The target was a BrnT family toxin from Cyanophyceae.

Target sequence: MELAFEWDKQKAKINQRKHNISFEEASTVFDDPLAVNFDDPDHSTGENRYLIIGLSDQGKFLFVSYTDRDHKIRLISARLVTPKERRYYERENPR

Starting minibinder sequence: MSEAERLVEAMARYYEARVAPARELAAEHGIDSSAVGLESRLFQHAFERLLEGGDLPRFLIVFERNLRALREKRREIEAEIARRQ

Structure prediction before any mutation:
Amino acid sequence: MELAFEWDKQKAKINQRKHNISFEEASTVFDDPLAVNFDDPDHSTGENRYLIIGLSDQGKFLFVSYTDRDHKIRLISARLVTPKERRYYERENPR
Amino acid sequence: MSEAERLVEAMARYYEARVAPARELAAEHGIDSSAVGLESRLFQHAFERLLEGGDLPRFLIVFERNLRALREKRREIEAEIARRQ
């Protein structure tokens, strides 16, 4: 099944200004088959939040926060990974 | 279809066959298994891309990682059931 995405347009504008990452690009991280997904341990709203680290179609390693809502992936924020997060991705995808 | 492609498809089916029992176990006890459902959808999406690319080494990494994660989620469900008793 094809993945479906949604997001708040105001949050996307803020994210683009703050991090120079569009949510359109962030969504392409889900096409990285080596992307690493994990639960967000600090969710408190009753709606589960998740994190994905992976390579975008522009060749950037992104850290993307999202929820899963009605079989749509709702993007919350996206930024470049830190060196520690990049090493985590590499550790989860050994040679 | 090559031998490698047959193996990859069998491994993917093995993973998917274990998703429903984990979710059913959680549902029987009122435990949220949304993360298992999401992981299954993401694995299926990744599998389709890896099969298209014919990248067996990459598939083995993804398969082992996802199967490990599914087993961990199953164990978490079982532990929660035990706590409720």

All structures and binding effects here were computed rather than measured, and would need confirming by experiment.

## Variant 1

D32K, I61L and R65M were made in the starting binder, the first reference. Loop residue D32 had hydrogen-bonded to target N48. In helix 3, I61 had rested on target N93 and P94, while R65 had lain against target E92 and hydrogen-bonded to target N93 and the backbone of L34 and A35.

For predicted binding, the edits were strongly detrimental, and the reference stood. No reliable pose emerged. Methionine cannot donate arginine's hydrogen bonds, a plausible contributor.

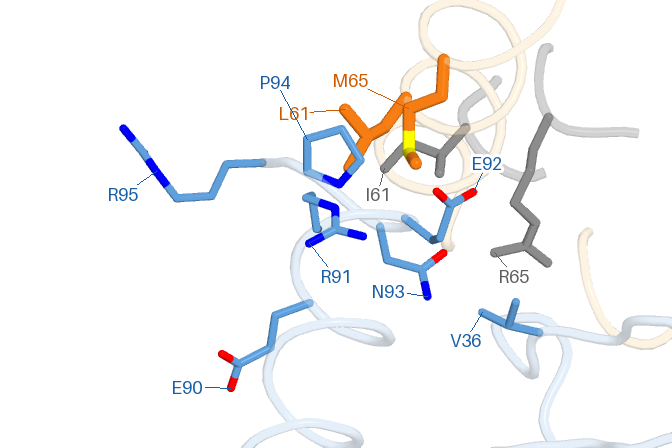
R65M and I61L overlaid on the reference pose (old side chains gray, new orange), with target residues including E92, N93 and P94 in blue. Here and below, any dashes link polar atoms that lie close in one sampled model; only those that persist from model to model count as bonds in the text.

## Variant 2

A35G and V62L changed a helix 2 alanine that had packed against target Y50 and a helix 3 valine that had grazed target P33 and L34.

The pair appeared to impair modelled binding severely and was dropped. The binder could not be placed with confidence. Glycine may have loosened the helix and its packing, or leucine may have crowded the interface.

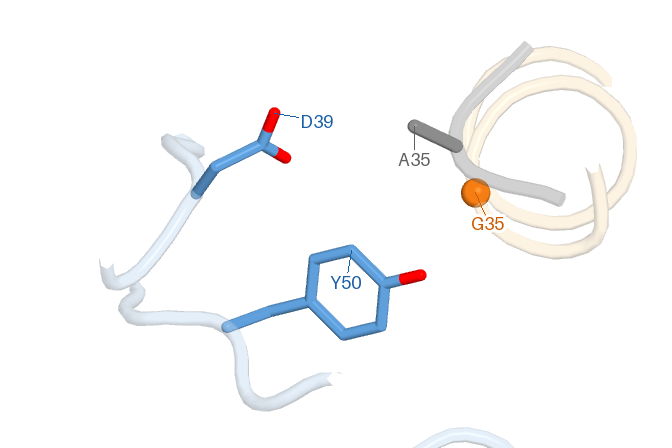
A35G beside target D39 and Y50.

## Variant 3

H45Q, R49M and L50R all fell in helix 2. H45 had touched target L3 and hydrogen-bonded to target D31, R49 had formed a salt bridge with that aspartate, and L50 had covered target P33.

With these edits, predicted recognition deteriorated sharply, so none was kept. The pose was uncertain. Changing both partners of target D31, and putting a charge against the nonpolar proline ring, were each possible causes.

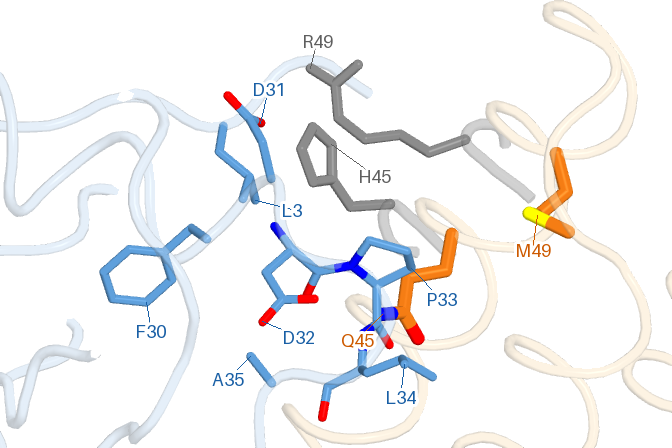
H45Q and R49M overlaid on the reference pose, near target L3, D31 and P33.

## Variant 4

Helix 2 received S34E, L38I and H45R. S34 had brushed target N48 and Y50, L38 had nestled against target Y50, Y66 and D68, and H45 had engaged target L3 and D31.

Status of the edits: predicted affinity greatly diminished versus the reference, which was retained. No dependable contacts could be read. Isoleucine branches closer to the backbone than leucine and may have fitted the tyrosines poorly, though it was not tested alone.

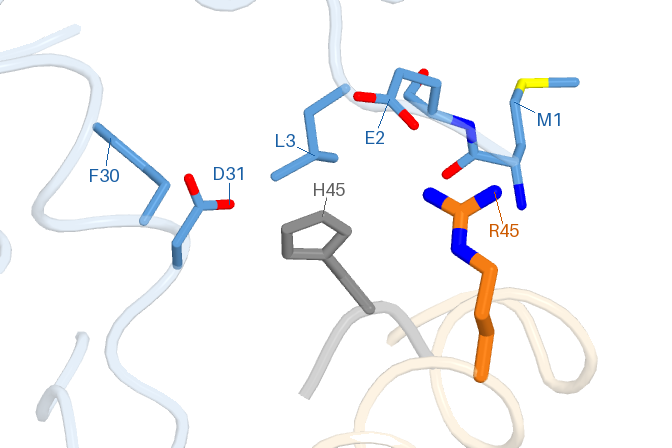
H45R overlaid on the reference pose, near target M1, L3 and D31.

## Variant 5

L38A, H45L and E48D altered helix 2 where it had met the target's two tyrosines, its L3 and D31, and, faintly, its M1, respectively.

The computed binding call was a large loss, and the set was discarded. No convincing complex formed. Alanine offers less nonpolar surface at binder position 38, and leucine at 45 cannot hydrogen-bond through its side chain; either could have mattered.

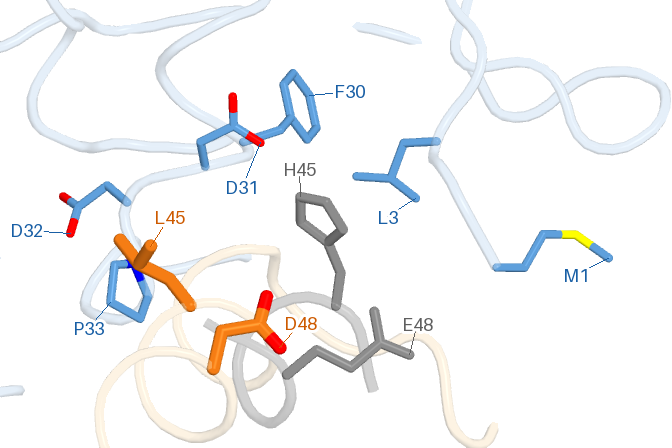
H45L and E48D overlaid on the reference pose, near target M1, L3 and D31.

## Variant 6

A46E and E48R added one charge to helix 2 and reversed another. A46 had sat against target P33, and E48 had only just reached target M1.

For predicted binding, the pair was highly detrimental and was not adopted. The pose was unresolved. Glutamate may have been too large and polar for alanine's place against the proline.

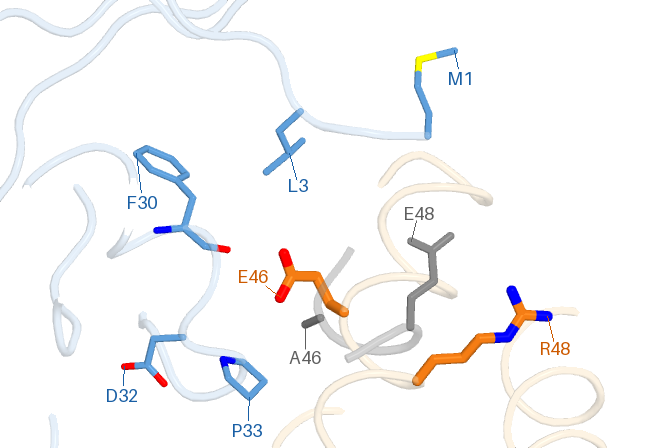
A46E and E48R overlaid on the reference pose, near target M1, D32 and P33.

## Variant 7

L38Y, R41E and R49H were made in helix 2. L38 had packed against target Y50, Y66 and D68. R41 had salt-bridged to target D68 and held target H71 through packing and a backbone hydrogen bond. R49 had paired with target D31.

The edits appeared to impair predicted binding heavily, leaving the reference in place. No trustworthy pose was found. Repulsion between binder E41 and target D68 was one likely factor.

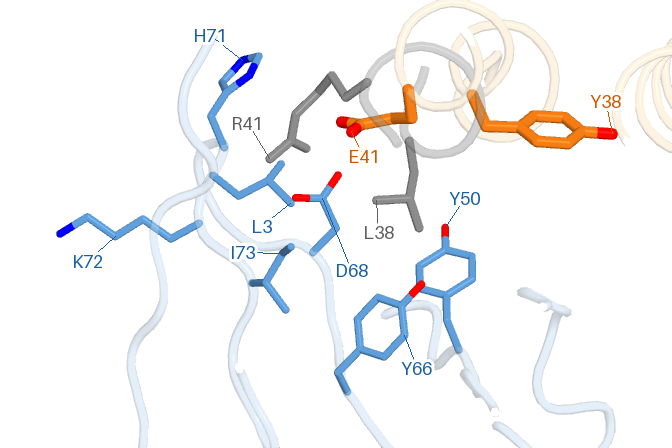
R41E and L38Y overlaid on the reference pose, near target Y50, Y66, D68 and H71.

## Variant 8

R41Q and L50M in helix 2 came with K73H in helix 3. R41 had held target D68 and H71, L50 had covered target P33, and K73 had salt-bridged to target D39.

Once these edits were made, modelled recognition deteriorated greatly, and they were set aside. Binder Q41 lay against target M1 and L3 instead, M50 still met target P33, and H73 scarcely reached target D39. Binder L42 also lost target N37, and binder R58 came near the like-charged target R95. Losing two salt bridges probably contributed.

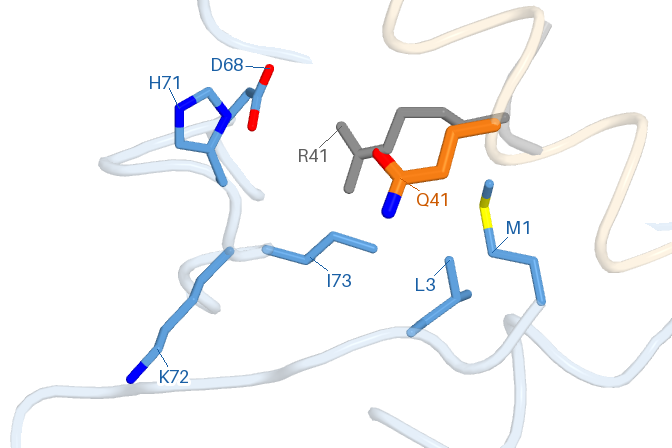
R41Q with target M1, L3, D68 and H71.

## Variant 9

V8A, A35S and R58T placed one edit in each helix. V8 had made no lasting target contact, A35 had touched target Y50, and R58 had leaned on target L34.

The predicted binding call was a large loss, so the reference stayed. There was no reliable pose, and the contacts did not reveal which edit was responsible.

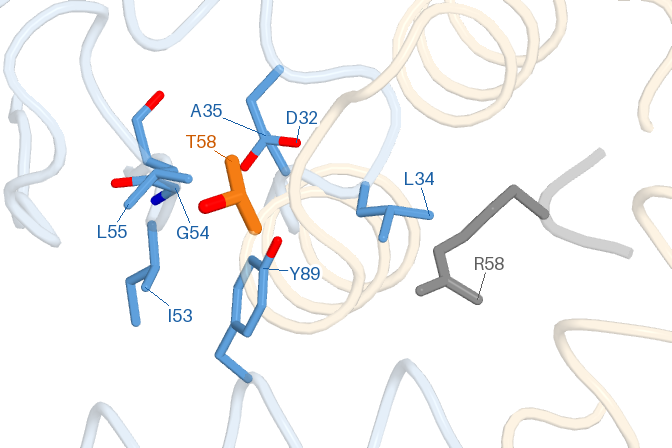
R58T overlaid on the reference pose, near target D32, L34 and L55.

## Variant 10

D32T and R58K replaced the loop aspartate that had hydrogen-bonded to target N48 and the helix 3 arginine beside target L34.

For computed binding, the pair was strongly detrimental and was rejected. The binder's placement was doubtful. Threonine may have failed to reproduce aspartate's hydrogen bond or loop geometry, but the edits were not separated.

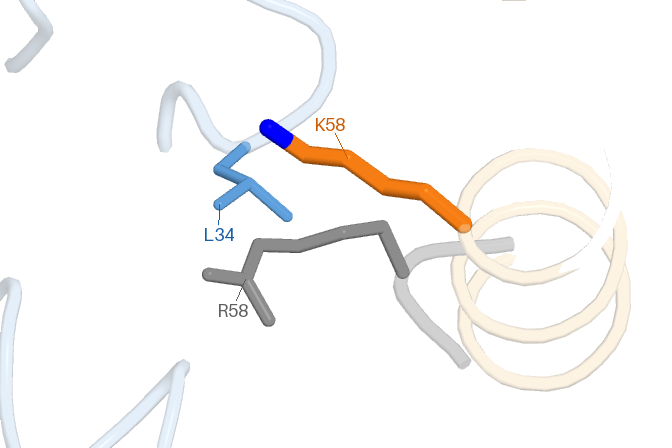
R58K beside target L34.

## Variant 11

A46V and R49A in helix 2 accompanied R65I in helix 3. A46 had met target P33, R49 had paired with target D31, and R65 had hydrogen-bonded to target L34, A35 and N93.

The edits appeared to weaken predicted binding drastically and were not kept. No credible pose remained. Nonpolar replacements could supply neither arginine's polar bonds, a likely cost.

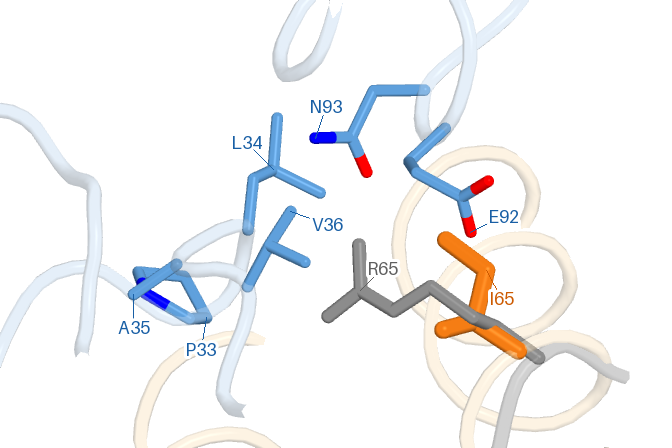
R65I overlaid on the reference pose, near target L34, A35, E92 and N93.

## Variant 12

D32N in the loop was combined with L38F and E48D in helix 2. D32 had bonded to target N48, L38 had fitted against target Y50, Y66 and D68, and E48 had skimmed target M1.

With this set, predicted recognition deteriorated steeply, and the reference held. New contacts could not be assigned. A rigid phenyl ring may have suited the tyrosine surface less well than leucine.

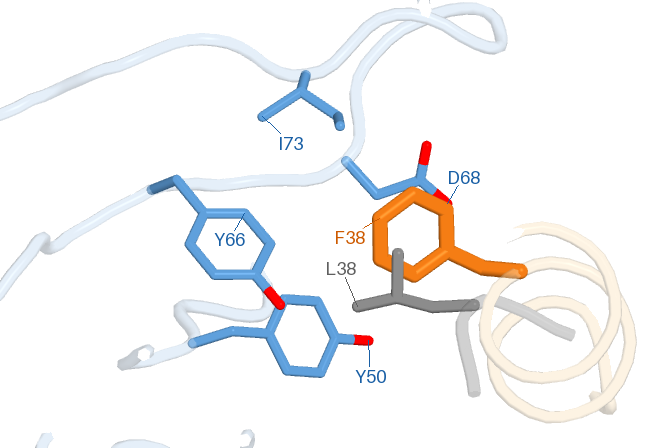
L38F among target Y50, Y66, D68 and I73.

## Variant 13

L50F and R65Y introduced rings into helices 2 and 3. L50 had rested on target P33, and R65 had hydrogen-bonded to target L34, A35 and N93.

Status of the pair: modelled affinity far below the reference, and neither edit retained. The pose was unreliable. Tyrosine's single hydroxyl probably could not replace arginine's several hydrogen-bond donors.

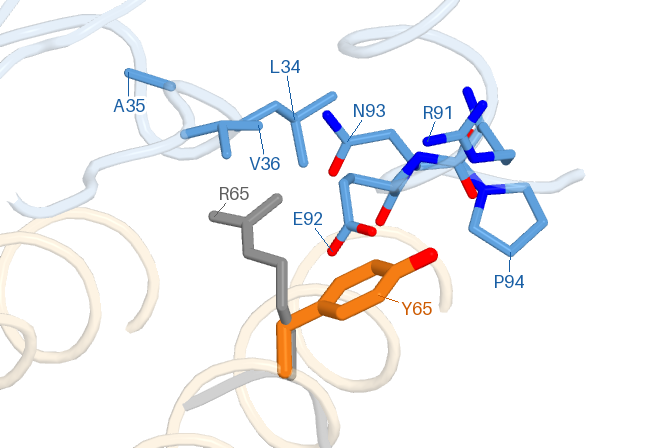
R65Y overlaid on the reference pose, near target L34, A35 and N93.

## Variant 14

R18Q in helix 1 joined A35S and Q44G in helix 2. R18 had lacked a steady target partner, A35 had packed against target Y50, and Q44 had grazed target M1.

The predicted binding call was a gain, and this variant became the reference. Binder S35 still met target Y50, G44 stayed marginally near target M1, and Q18 had no steady partner. These contacts did not explain the gain, but A35S, also present in variant 9, was evidently tolerable here.

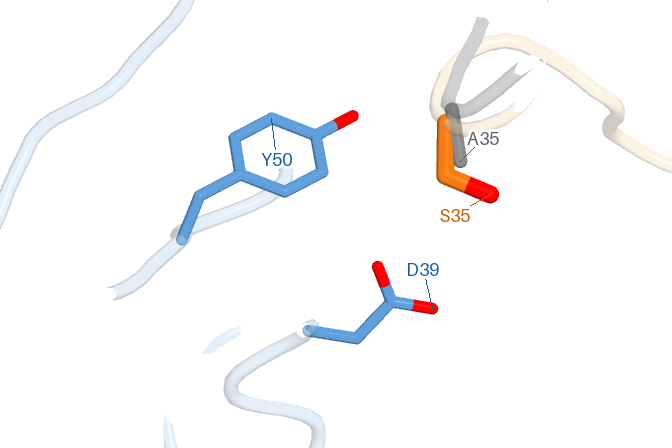
A35S beside target D39 and Y50.

## Variant 15

S34V and L38F were made in helix 2 of the new reference. S34 had lightly touched target N48 and Y50, and L38 had sat against target Y50, Y66 and D68.

For predicted binding, the pair was severely detrimental and was dropped. No dependable pose emerged. Another loss with L38F suggested a site sensitive to shape, although valine's low helix propensity could also have contributed.

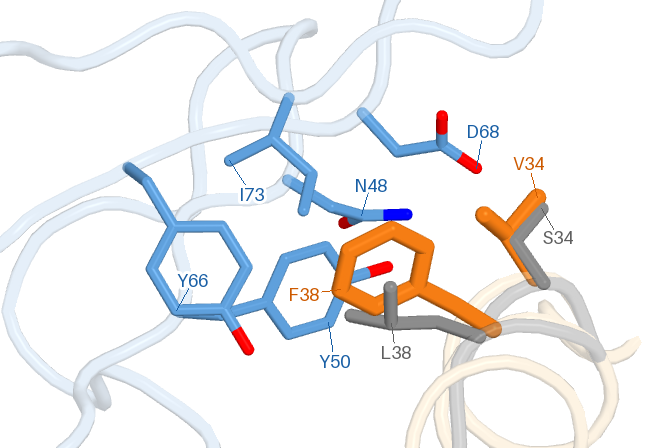
L38F and S34V with target N48, Y50, Y66 and D68.

## Variant 16

R58T and I61H both lay in helix 3. In the reference, R58 had leaned on target L34, and I61 had only brushed target E92, N93 and P94.

The pair appeared to improve modelled binding and was carried into the reference. Binder T58 hardly reached target L34, but H61 hydrogen-bonded to target N93 and the backbone of target E92. Those bonds plausibly outweighed the reduced packing. With A35S and R58T now both accommodated, variant 9's loss pointed to V8A or to the different sequence background.

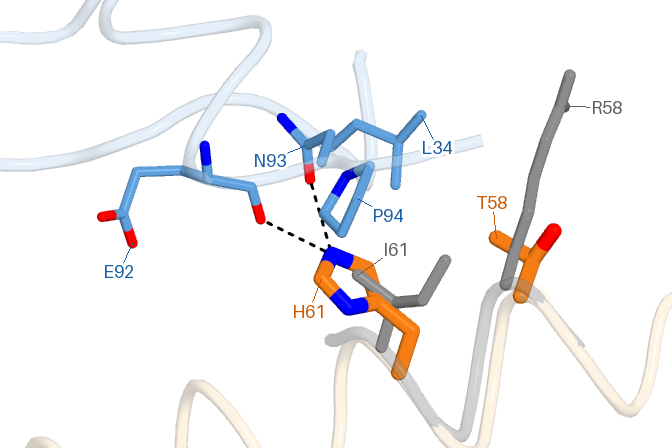
I61H and R58T with target L34, E92, N93 and P94.

## Variant 17

E28A in helix 1 came with S40A and E48D in helix 2. Neither E28 nor S40 had held a steady target contact, while E48 by now packed against target M1.

With these edits, predicted recognition improved, and the variant became the reference. Binder D48 kept the packing and added a hydrogen bond to the backbone of target M1. Binder E39 also no longer sat close to the like-charged target D39. Either change, or the helix-favoring alanines, could have helped. E48D had appeared in two losing variants and could not be credited alone.

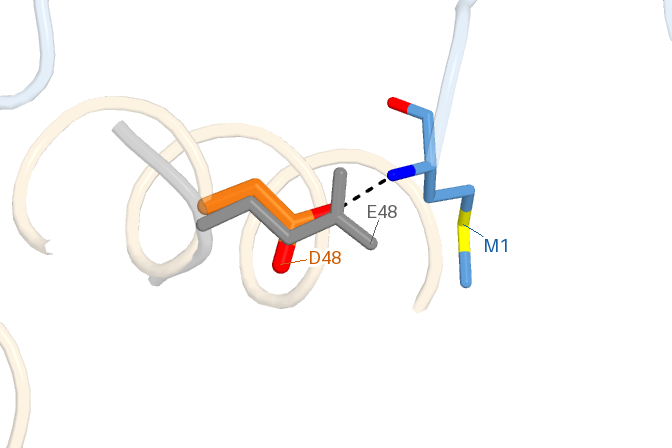
E48D beside target M1.

## Variant 18

I31V in the loop, E39N in helix 2 and L60E in helix 3 changed residues that had no persistent target contact in the reference.

Status of the edits: predicted affinity about level with the reference, which was kept. The new residues likewise found no steady partners, consistent with the flat result. Binder E76 came near the like-charged target D39 without an evident net cost.

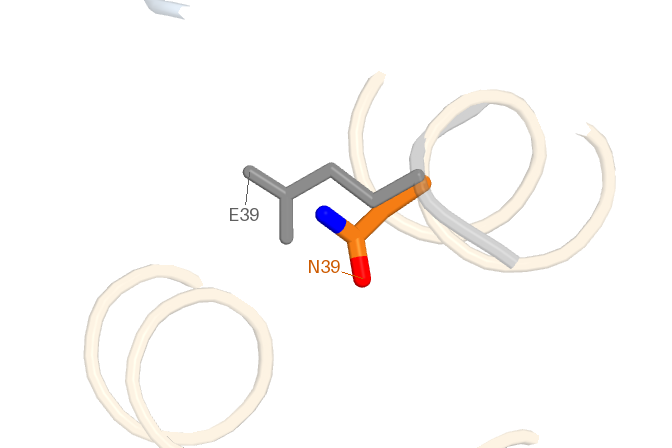
E39N, with no target residue close enough to be drawn.

## Variant 19

L38K, R41H and L50Y were made in helix 2. L38 had contacted target Y50, Y66 and D68, R41 had held target D68 and H71, and L50 had covered target P33.

The computed binding call was a large loss, and the edits were discarded. The binder could not be reliably placed. Lysine's charge may have been costly to bury, and the shorter, mostly neutral histidine probably could not sustain the salt bridge.

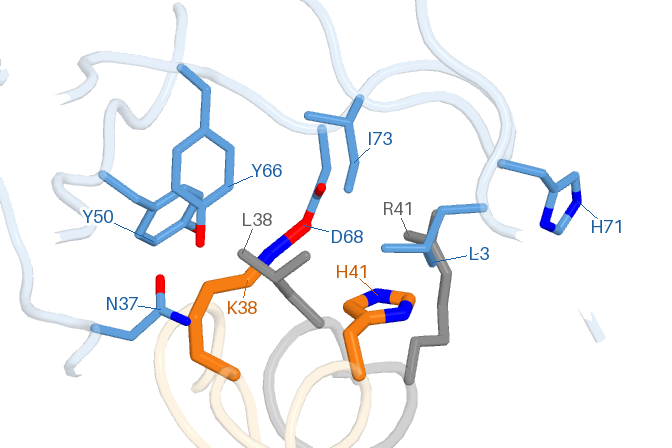
L38K and R41H with target Y50, Y66, D68 and H71.

## Final design

Variant 17 was the best design, with predicted binding far better than at the start. It carried R18Q, E28A, A35S, S40A, Q44G, E48D, R58T and I61H, and its interface was modelled with confidence.

Final sequence: MSEAERLVEAMARYYEAQVAPARELAAAHGIDSSSVGLEARLFGHAFDRLLEGGDLPTFLHVFERNLRALREKRREIEAEIARRQ

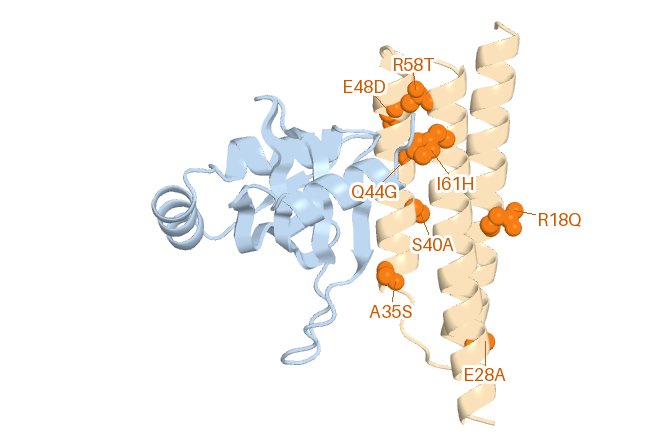
The final complex, with the target pale blue, the binder pale orange and side chains that differ from the start as orange spheres.

## What the predictions favored

The predictions favored keeping the central contacts and editing around them, although no edit was tested alone. Binder helix 2 supplied nonpolar packing: L38 against target Y50 and Y66, L42 against target L3, F30 and N37, and small A46 with L50 against target P33. Binder S35 offered a small side chain to target Y50.

The target's acidic residues were best met by basic or hydrogen-bonding partners: binder R41 for target D68, H45 and R49 for target D31, and K73 for target D39. Further hydrogen bonds ran from binder D32 to target N48, D48 to target M1, H61 to target E92 and N93, and R65 to target L34, A35 and N93.

Every variant that changed binder position 32, 38, 41, 45, 46, 49, 50 or 65 had far worse predicted binding. The predictions therefore argued against reshaping L38, placing charges against target P33, removing the salt bridges to target D68 and D39, or trading R65 for a nonpolar or aromatic side chain.